# A nanobody interface on the phosphohistidine phosphatase SixA

A tryptophan on a β-strand is the only aromatic residue in the site considered here on SixA, a phosphohistidine phosphatase from Gammaproteobacteria. Around it lie a threonine-bearing strand, adjoining loops and an alanine-rich helical face. The binder is a nanobody of 125 residues.

Target sequence: MQILILRHGEADPYARPDCQRRLTGRGILETEAILSRQLPSLQSVTQIWASPYVRAQETARLVQKILPGIEVQTTDLLVPEANPQRLANAIEAAEMDSVLLVSHQPLVGVFLDWLAGLEPGSHRLGTSALACVETEVIAADCGHLQWVDQP

Starting nanobody: EVQLVESGGGLVQAGGSLRLFCAASGFTFEDYAMAWLRQAPGKRREWVAYIFNEENINYADSVRDRFTISRDNAKNTVSLQMNSLKPEDTAIYFCAAIPLDFYVDVRDPSSYWHWGQGTQVTVSS

Predicted complex (target, then binder):
Amino acid sequence: MQILILRHGEADPYARPDCQRRLTGRGILETEAILSRQLPSLQSVTQIWASPYVRAQETARLVQKILPGIEVQTTDLLVPEANPQRLANAIEAAEMDSVLLVSHQPLVGVFLDWLAGLEPGSHRLGTSALACVETEVIAADCGHLQWVDQP
Amino acid sequence: EVQLVESGGGLVQAGGSLRLFCAASGFTFEDYAMAWLRQAPGKRREWVAYIFNEENINYADSVRDRFTISRDNAKNTVSLQMNSLKPEDTAIYFCAAIPLDFYVDVRDPSSYWHWGQGTQVTVSS
Repeated sequence: MQILILRHGEADPYARPDCQRRLTGRGILETEAILSRQLPSLQSVTQIWASPYVRAQETARLVQKILPGIEVQTTDLLVPEANPQRLANAIEAAEMDSVLLVSHQPLVGVFLDWLAGLEPGSHRLGTSALACVETEVIAADCGHLQWVDQP
Repeated sequence: EVQLVESGGGLVQAGGSLRLFCAASGFTFEDYAMAWLRQAPGKRREWVAYIFNEENINYADSVRDRFTISRDNAKNTVSLQMNSLKPEDTAIYFCAAIPLDFYVDVRDPSSYWHWGQGTQVTVSS
């Protein structure tokens, strides 16, 4: 199974409430560059799951532009403070070959480190960062980090 | 592997009662909403009842007050008690599951991730 983890693009730090912060022009450009660079790896994606936060939804729309025909599924499992074990359980039960997760810190870092058996806090996924993990089982230390790409 | 297995279907006279069961495996049962849907001959699949927990239960208007959905999280089962059955209740009844925390319409059959094979209910006049 392939799991791609995308942290949303740079967003306006001053907008309120936090969940309504929109991508900046730089956030859009950086995300587009990462997606263009990694397009070959993205061709196997069958589902896009995204946080309900505006910046994640806008980031997911940029993914849809290069992967037309794939619906974005909105879930609270991808909000910044979500429970990574509940996310893992949902991915396993979905029985799919490839998923792209559009989410936030701290969740993306905690989930990546847990899945790939890395020291907590060992990966700092900046905005627009994209990580690829391959695993047969969605459990602690069972994933293999293939690559990480950032602006 | 996720599995949903229905049982308890059969032939019953109008005005009678029947209880359907669904056994679930392969996922964390408590993290899912469970539903019954049905498909009559020549009709589209339609939502019948939905249960998240004791406080979040809903029914289609056509079965309200006649059908009762319940779940047992210890046994990973959901059931549908069907009373005062009518010939129009004749259908294949499907158990279905959708994870909580996804933003979807639970009355739309296309929202559901997992399905049983169905159990036939036939109500004779």

Numbering is sequential along each chain and follows no antibody scheme. All structures and outcomes are computed, and none is confirmed by experiment. Each design mutates the template, meaning the best design so far.

## CDR3 along the target strand

Phe102→Met replaces a CDR3 ring that rests against the target's Trp49, Gln73, Thr75 and Leu77. Assessed against the target, the variant shows a large predicted loss in affinity. It cannot be placed reliably, perhaps because a flexible chain is a poor substitute for a flat ring.

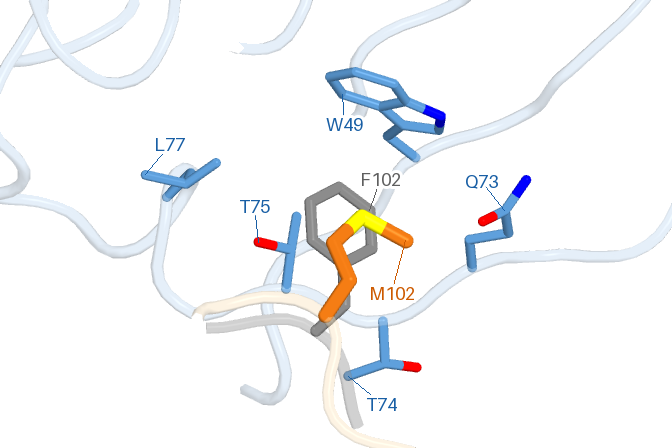
Phe102→Met is overlaid on the template pose near target Trp49 and Leu77, with the old side chain gray, the new one orange and target residues blue. The close-ups each come from a single predicted structure, whose polar contacts are dashed; some don't hold up in repeat predictions, and the text doesn't count them.

Phe102→Val with Tyr103→Asn changes that ring and its neighbour, which contacts target Pro52, Thr74, Thr75 and Asp76 and hydrogen-bonds to Thr74 and Asp76. With these mutations, the complex is expected to form far less readily. No dependable pose emerges, and the loss of either aromatic surface could be responsible.

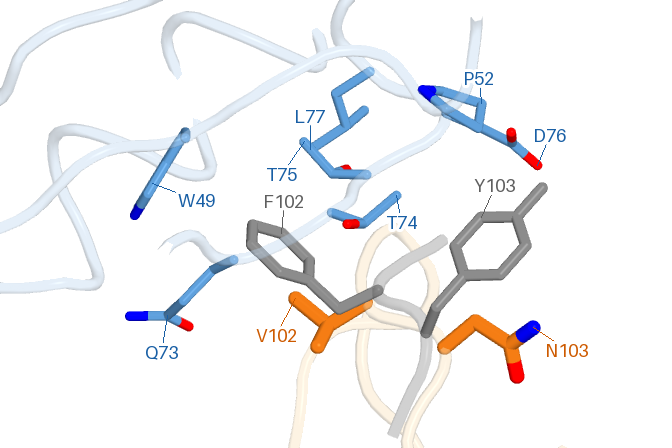
Phe102→Val and Tyr103→Asn are overlaid on the template pose beside target Trp49, Pro52 and Asp76.

Gly26→His alters a CDR1 residue without lasting target contact, while Asp101→Pro replaces a CDR3 residue that makes backbone hydrogen bonds with target Thr75 and Asp76, touches Leu77 and forms a salt bridge with Arg86. The prediction is greatly reduced binding. The pose is uncertain; proline, rigid and lacking an amide hydrogen, may disrupt the backbone pairing, although its effect is not isolated.

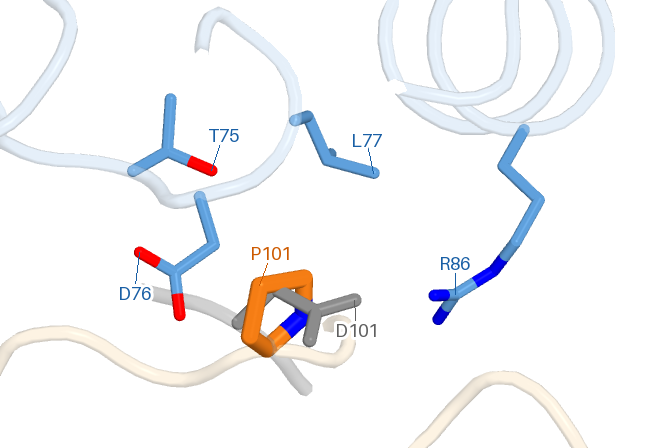
Asp101→Pro is overlaid on the template pose near target Thr75, Asp76 and Arg86.

Asp101→Gly removes the same carboxylate, which pairs with target Arg86 but also lies near the negatively charged Asp76. Relative to the template, this design is predicted to bind better, and it becomes the new template. Both backbone hydrogen bonds survive. The binder's Leu100 gains a backbone hydrogen bond to target Arg86, while its Val2 loses one to target Glu95. Relief of charge repulsion plausibly outweighs the lost salt bridge.

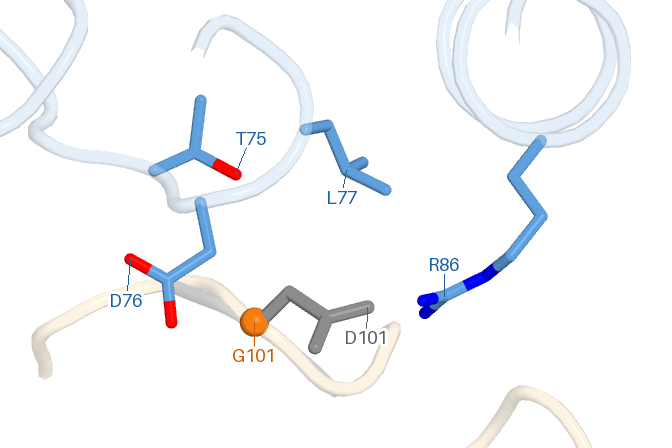
Asp101→Gly is shown with target Thr75, Asp76, Leu77 and Arg86.

Phe102→Ile with Trp113→Ser replaces two CDR3 rings that both meet target Trp49, the second also reaching Ala94. Applied to this binder, the pair is predicted to be strongly detrimental. The new contacts cannot be assigned, but smaller side chains probably leave the target's tryptophan poorly covered.

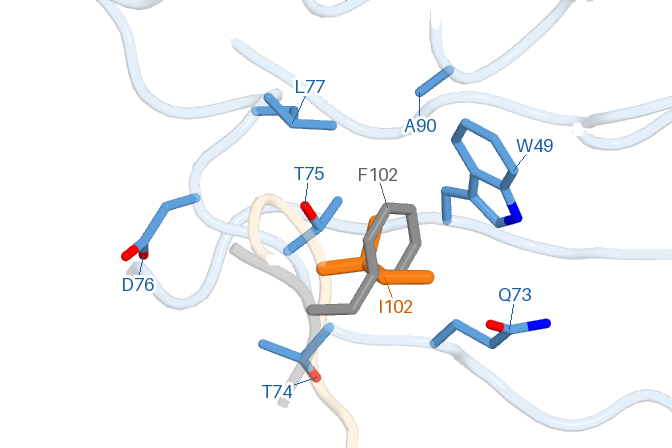
Phe102→Ile is overlaid on the template pose near target Trp49, Thr75 and Leu77.

Phe102→Met with Tyr103→Asn exchanges the rings that span the target from Gln73 to Leu77. The variant shows a steep fall in computed affinity. It finds no settled position, which suggests that the binder's Gly101 cannot compensate for losing both rings.

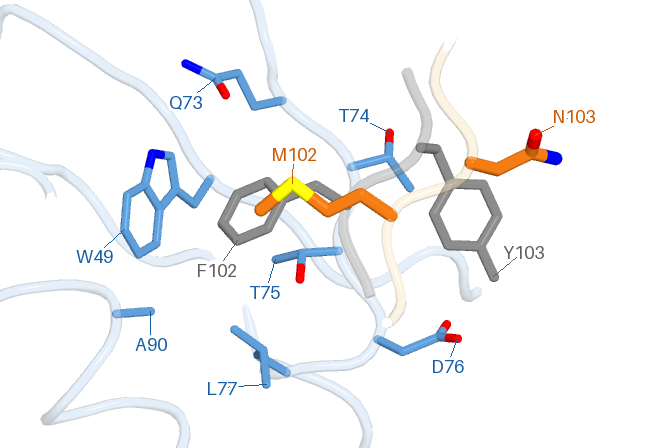
Phe102→Met and Tyr103→Asn are overlaid on the template pose along target Gln73 to Leu77.

## CDR1 and CDR3 together

Asp31→Asn neutralises a CDR1 residue that lies against target Arg86 in a salt bridge, while Phe102→Leu replaces the ring beside target Trp49. After these mutations, the modelled complex forms much less readily. Its geometry is unresolved. Leucine keeps hydrophobicity without aromatic shape, but the missing charge may also contribute.

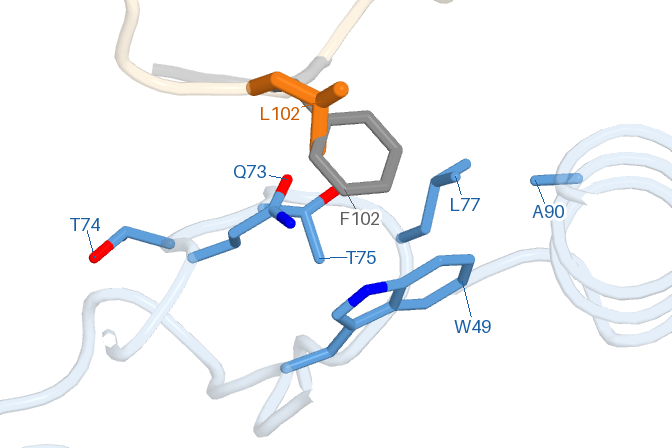
Phe102→Leu is overlaid on the template pose near target Trp49, Gln73 and Leu77.

Tyr32→Phe removes a hydroxyl from a CDR1 residue that grazes target Asn89 and Ala93, and Phe102→Val shortens the side chain facing target Trp49. The calculation indicates sharply reduced binding. No trustworthy arrangement results, in line with the earlier replacements of the binder's Phe102.

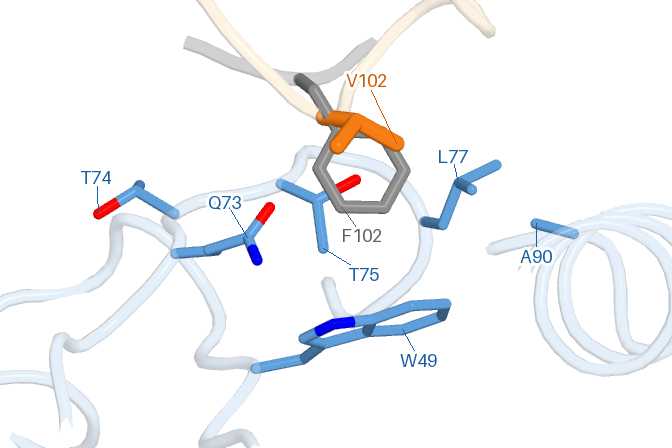
Phe102→Val is overlaid on the template pose near target Trp49, Thr75 and Leu77.

Tyr32→Phe, at that same marginal contact, is next combined with Val106→Leu, at a CDR3 position with no persistent target contact. Compared with the template, the design is predicted to bind far better, and both mutations are carried forward. The binder's Phe32 settles against target Ala93, and its framework Val2 contacts target Ala93 and Glu95, regaining the backbone hydrogen bond to the latter. A less polar ring may suit the alanine's methyl group. However, the binder's Leu106, still without steady contact, could act through loop shape, so neither mutation alone earns the credit.

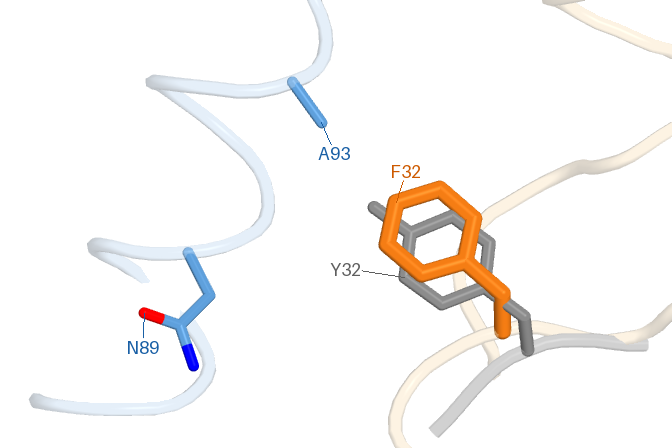
Tyr32→Phe is shown with target Asn89 and Ala93.

## The CDR3 segment around Tyr103

Tyr103→Gly deletes the binder side chain lying across target Pro52 and Thr74 to Asp76. In this template, the mutation is predicted to be highly detrimental to binding. Glycine only brushes target Thr74, so the lost packing and hydrogen bonds are the likely cause.

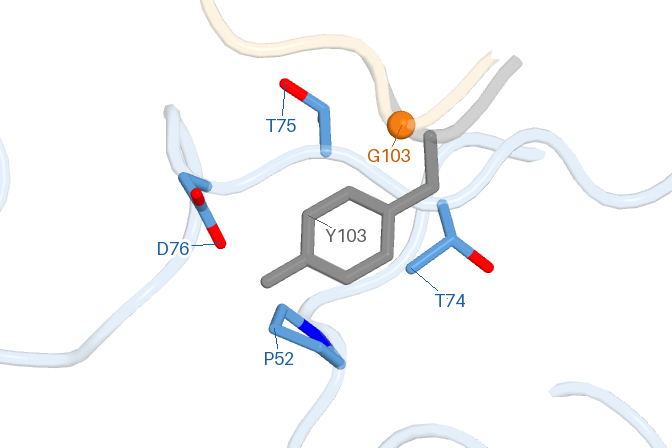
Tyr103→Gly is shown with target Pro52, Thr74, Thr75 and Asp76.

Phe102→Asn with Tyr103→Asn puts amides in place of the rings that meet target Trp49 and Pro52, respectively. Evaluated against SixA, the variant shows a large loss in predicted affinity. It has no well-defined pose, presumably because short polar groups cannot reproduce the rings' packing.

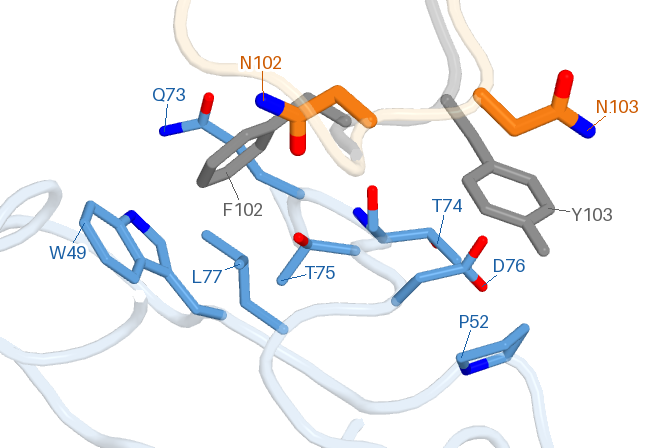
Phe102→Asn and Tyr103→Asn are overlaid on the template pose near target Trp49, Pro52 and Thr75.

Leu100→Ile changes the CDR3 residue with a backbone hydrogen bond to target Arg86, and Tyr103→Gly again removes the ring over target Pro52. If the binder takes both, the complex is expected to assemble far less readily. Isoleucine merely skims target Leu77 and Arg86, and glycine skims Thr74. The glycine mutation produces a large loss by itself, so the part played by isoleucine is unclear.

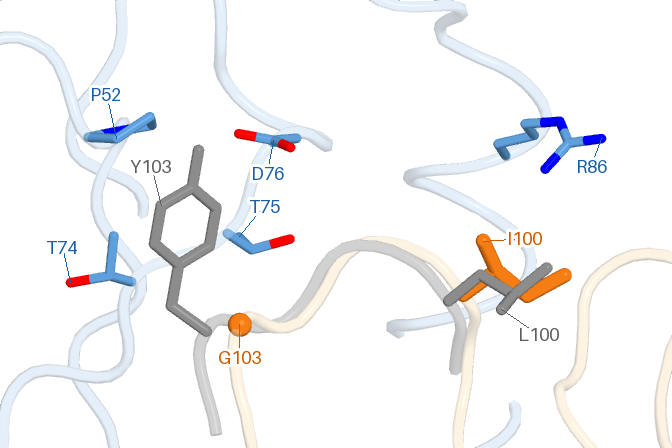
Leu100→Ile and Tyr103→Gly are shown with target Pro52, Thr74 and Arg86.

## The helical face and the tryptophan patch

Phe32→Arg places a charged side chain where the CDR1 ring meets target Ala93. The predicted effect is a severe reduction in binding. The nanobody cannot be positioned with confidence; a guanidinium group is probably costly to bury against a small nonpolar surface.

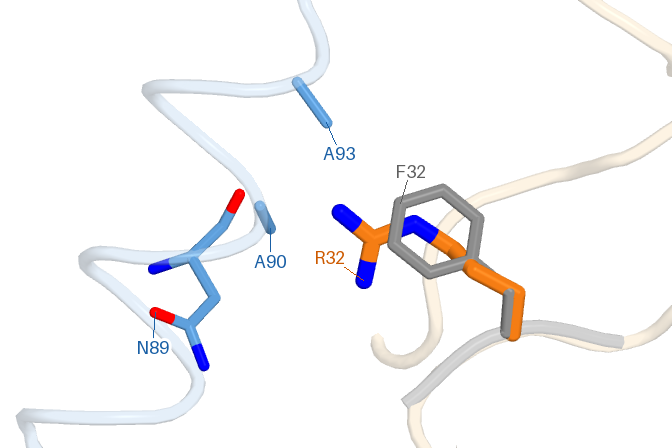
Phe32→Arg is overlaid on the template pose near target Asn89, Ala90 and Ala93.

Phe52→Lys alters a CDR2 residue with no stable target contact, while Trp113→Gln replaces the indole resting on target Trp49, Ala93 and Ala94. Against the template, this design is modelled as binding worse. Lysine forms no lasting contact, and glutamine only just reaches target Gln73. The missing indole packing is the likelier cause, though the mutations are not separated.

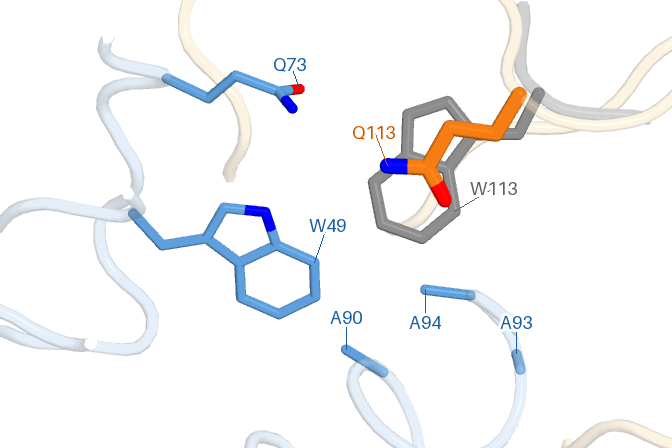
Trp113→Gln is shown with target Trp49, Gln73, Ala93 and Ala94.

Phe52→Lys is then paired with Asp31→Glu, which lengthens the CDR1 residue that forms a salt bridge with target Arg86 and a hydrogen bond with Asn89. Together they are predicted to be beneficial, and the design becomes the template. Glutamate keeps the hydrogen bond and lies against the arginine without the salt bridge. The binder's Thr28 loses its packing on target Asn89, and the lysine again has no steady partner. These contacts do not readily explain the gain.

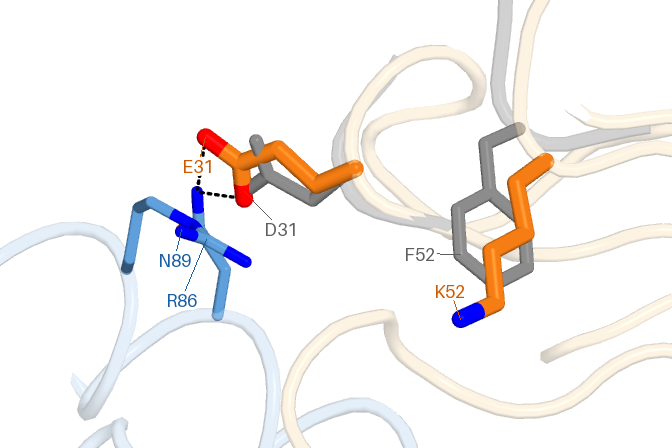
Asp31→Glu and Phe52→Lys are shown with target Arg86 and Asn89.

Phe102→Ser substitutes a small hydroxyl-bearing residue for the CDR3 ring among target Trp49, Gln73, Thr75 and Leu77. The variant shows a large drop in computed affinity and is not retained. No reliable binding mode appears, probably because serine is too small and polar to cover this patch.

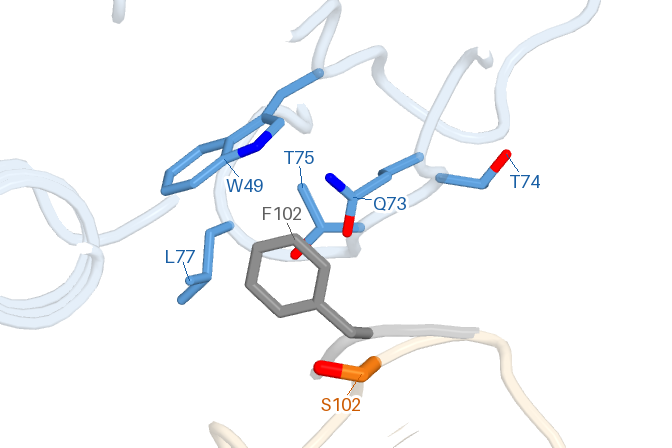
Phe102→Ser is overlaid on the template pose near target Trp49, Gln73 and Leu77.

## The interface as a whole

The best design carries Asp31→Glu, Tyr32→Phe, Phe52→Lys, Asp101→Gly and Val106→Leu. It is predicted to bind far better than the start, with a confidently modelled interface.

Final nanobody: EVQLVESGGGLVQAGGSLRLFCAASGFTFEEFAMAWLRQAPGKRREWVAYIKNEENINYADSVRDRFTISRDNAKNTVSLQMNSLKPEDTAIYFCAAIPLGFYVDLRDPSSYWHWGQGTQVTVSS

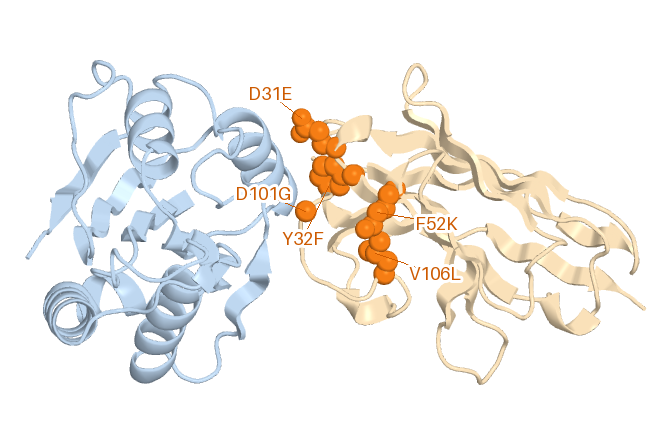
The final complex is shown with the target pale blue, the binder pale orange and side chains that differ from the start as orange spheres.

The predictions favor an interface carried by three CDR3 aromatics: Phe102 against target Trp49 and Leu77, Tyr103 over target Pro52 and hydrogen-bonded to Thr74 and Asp76, and Trp113 spanning target Trp49 and the helical alanines. Single mutations support the first two, whereas the third rests on paired changes. At binder position 101, they favor glycine, which keeps the backbone bonds without bringing a negative charge near target Asp76.

In CDR1, the preferred designs have a nonpolar ring at position 32 against target Ala93 and glutamate at 31 beside target Arg86 and Asn89, although these gains arrive together with the binder's Leu106 and Lys52, respectively. The predictions argue against aliphatic or small polar replacements for the CDR3 rings, against arginine at binder position 32, and against aspartate or, less certainly, proline at 101.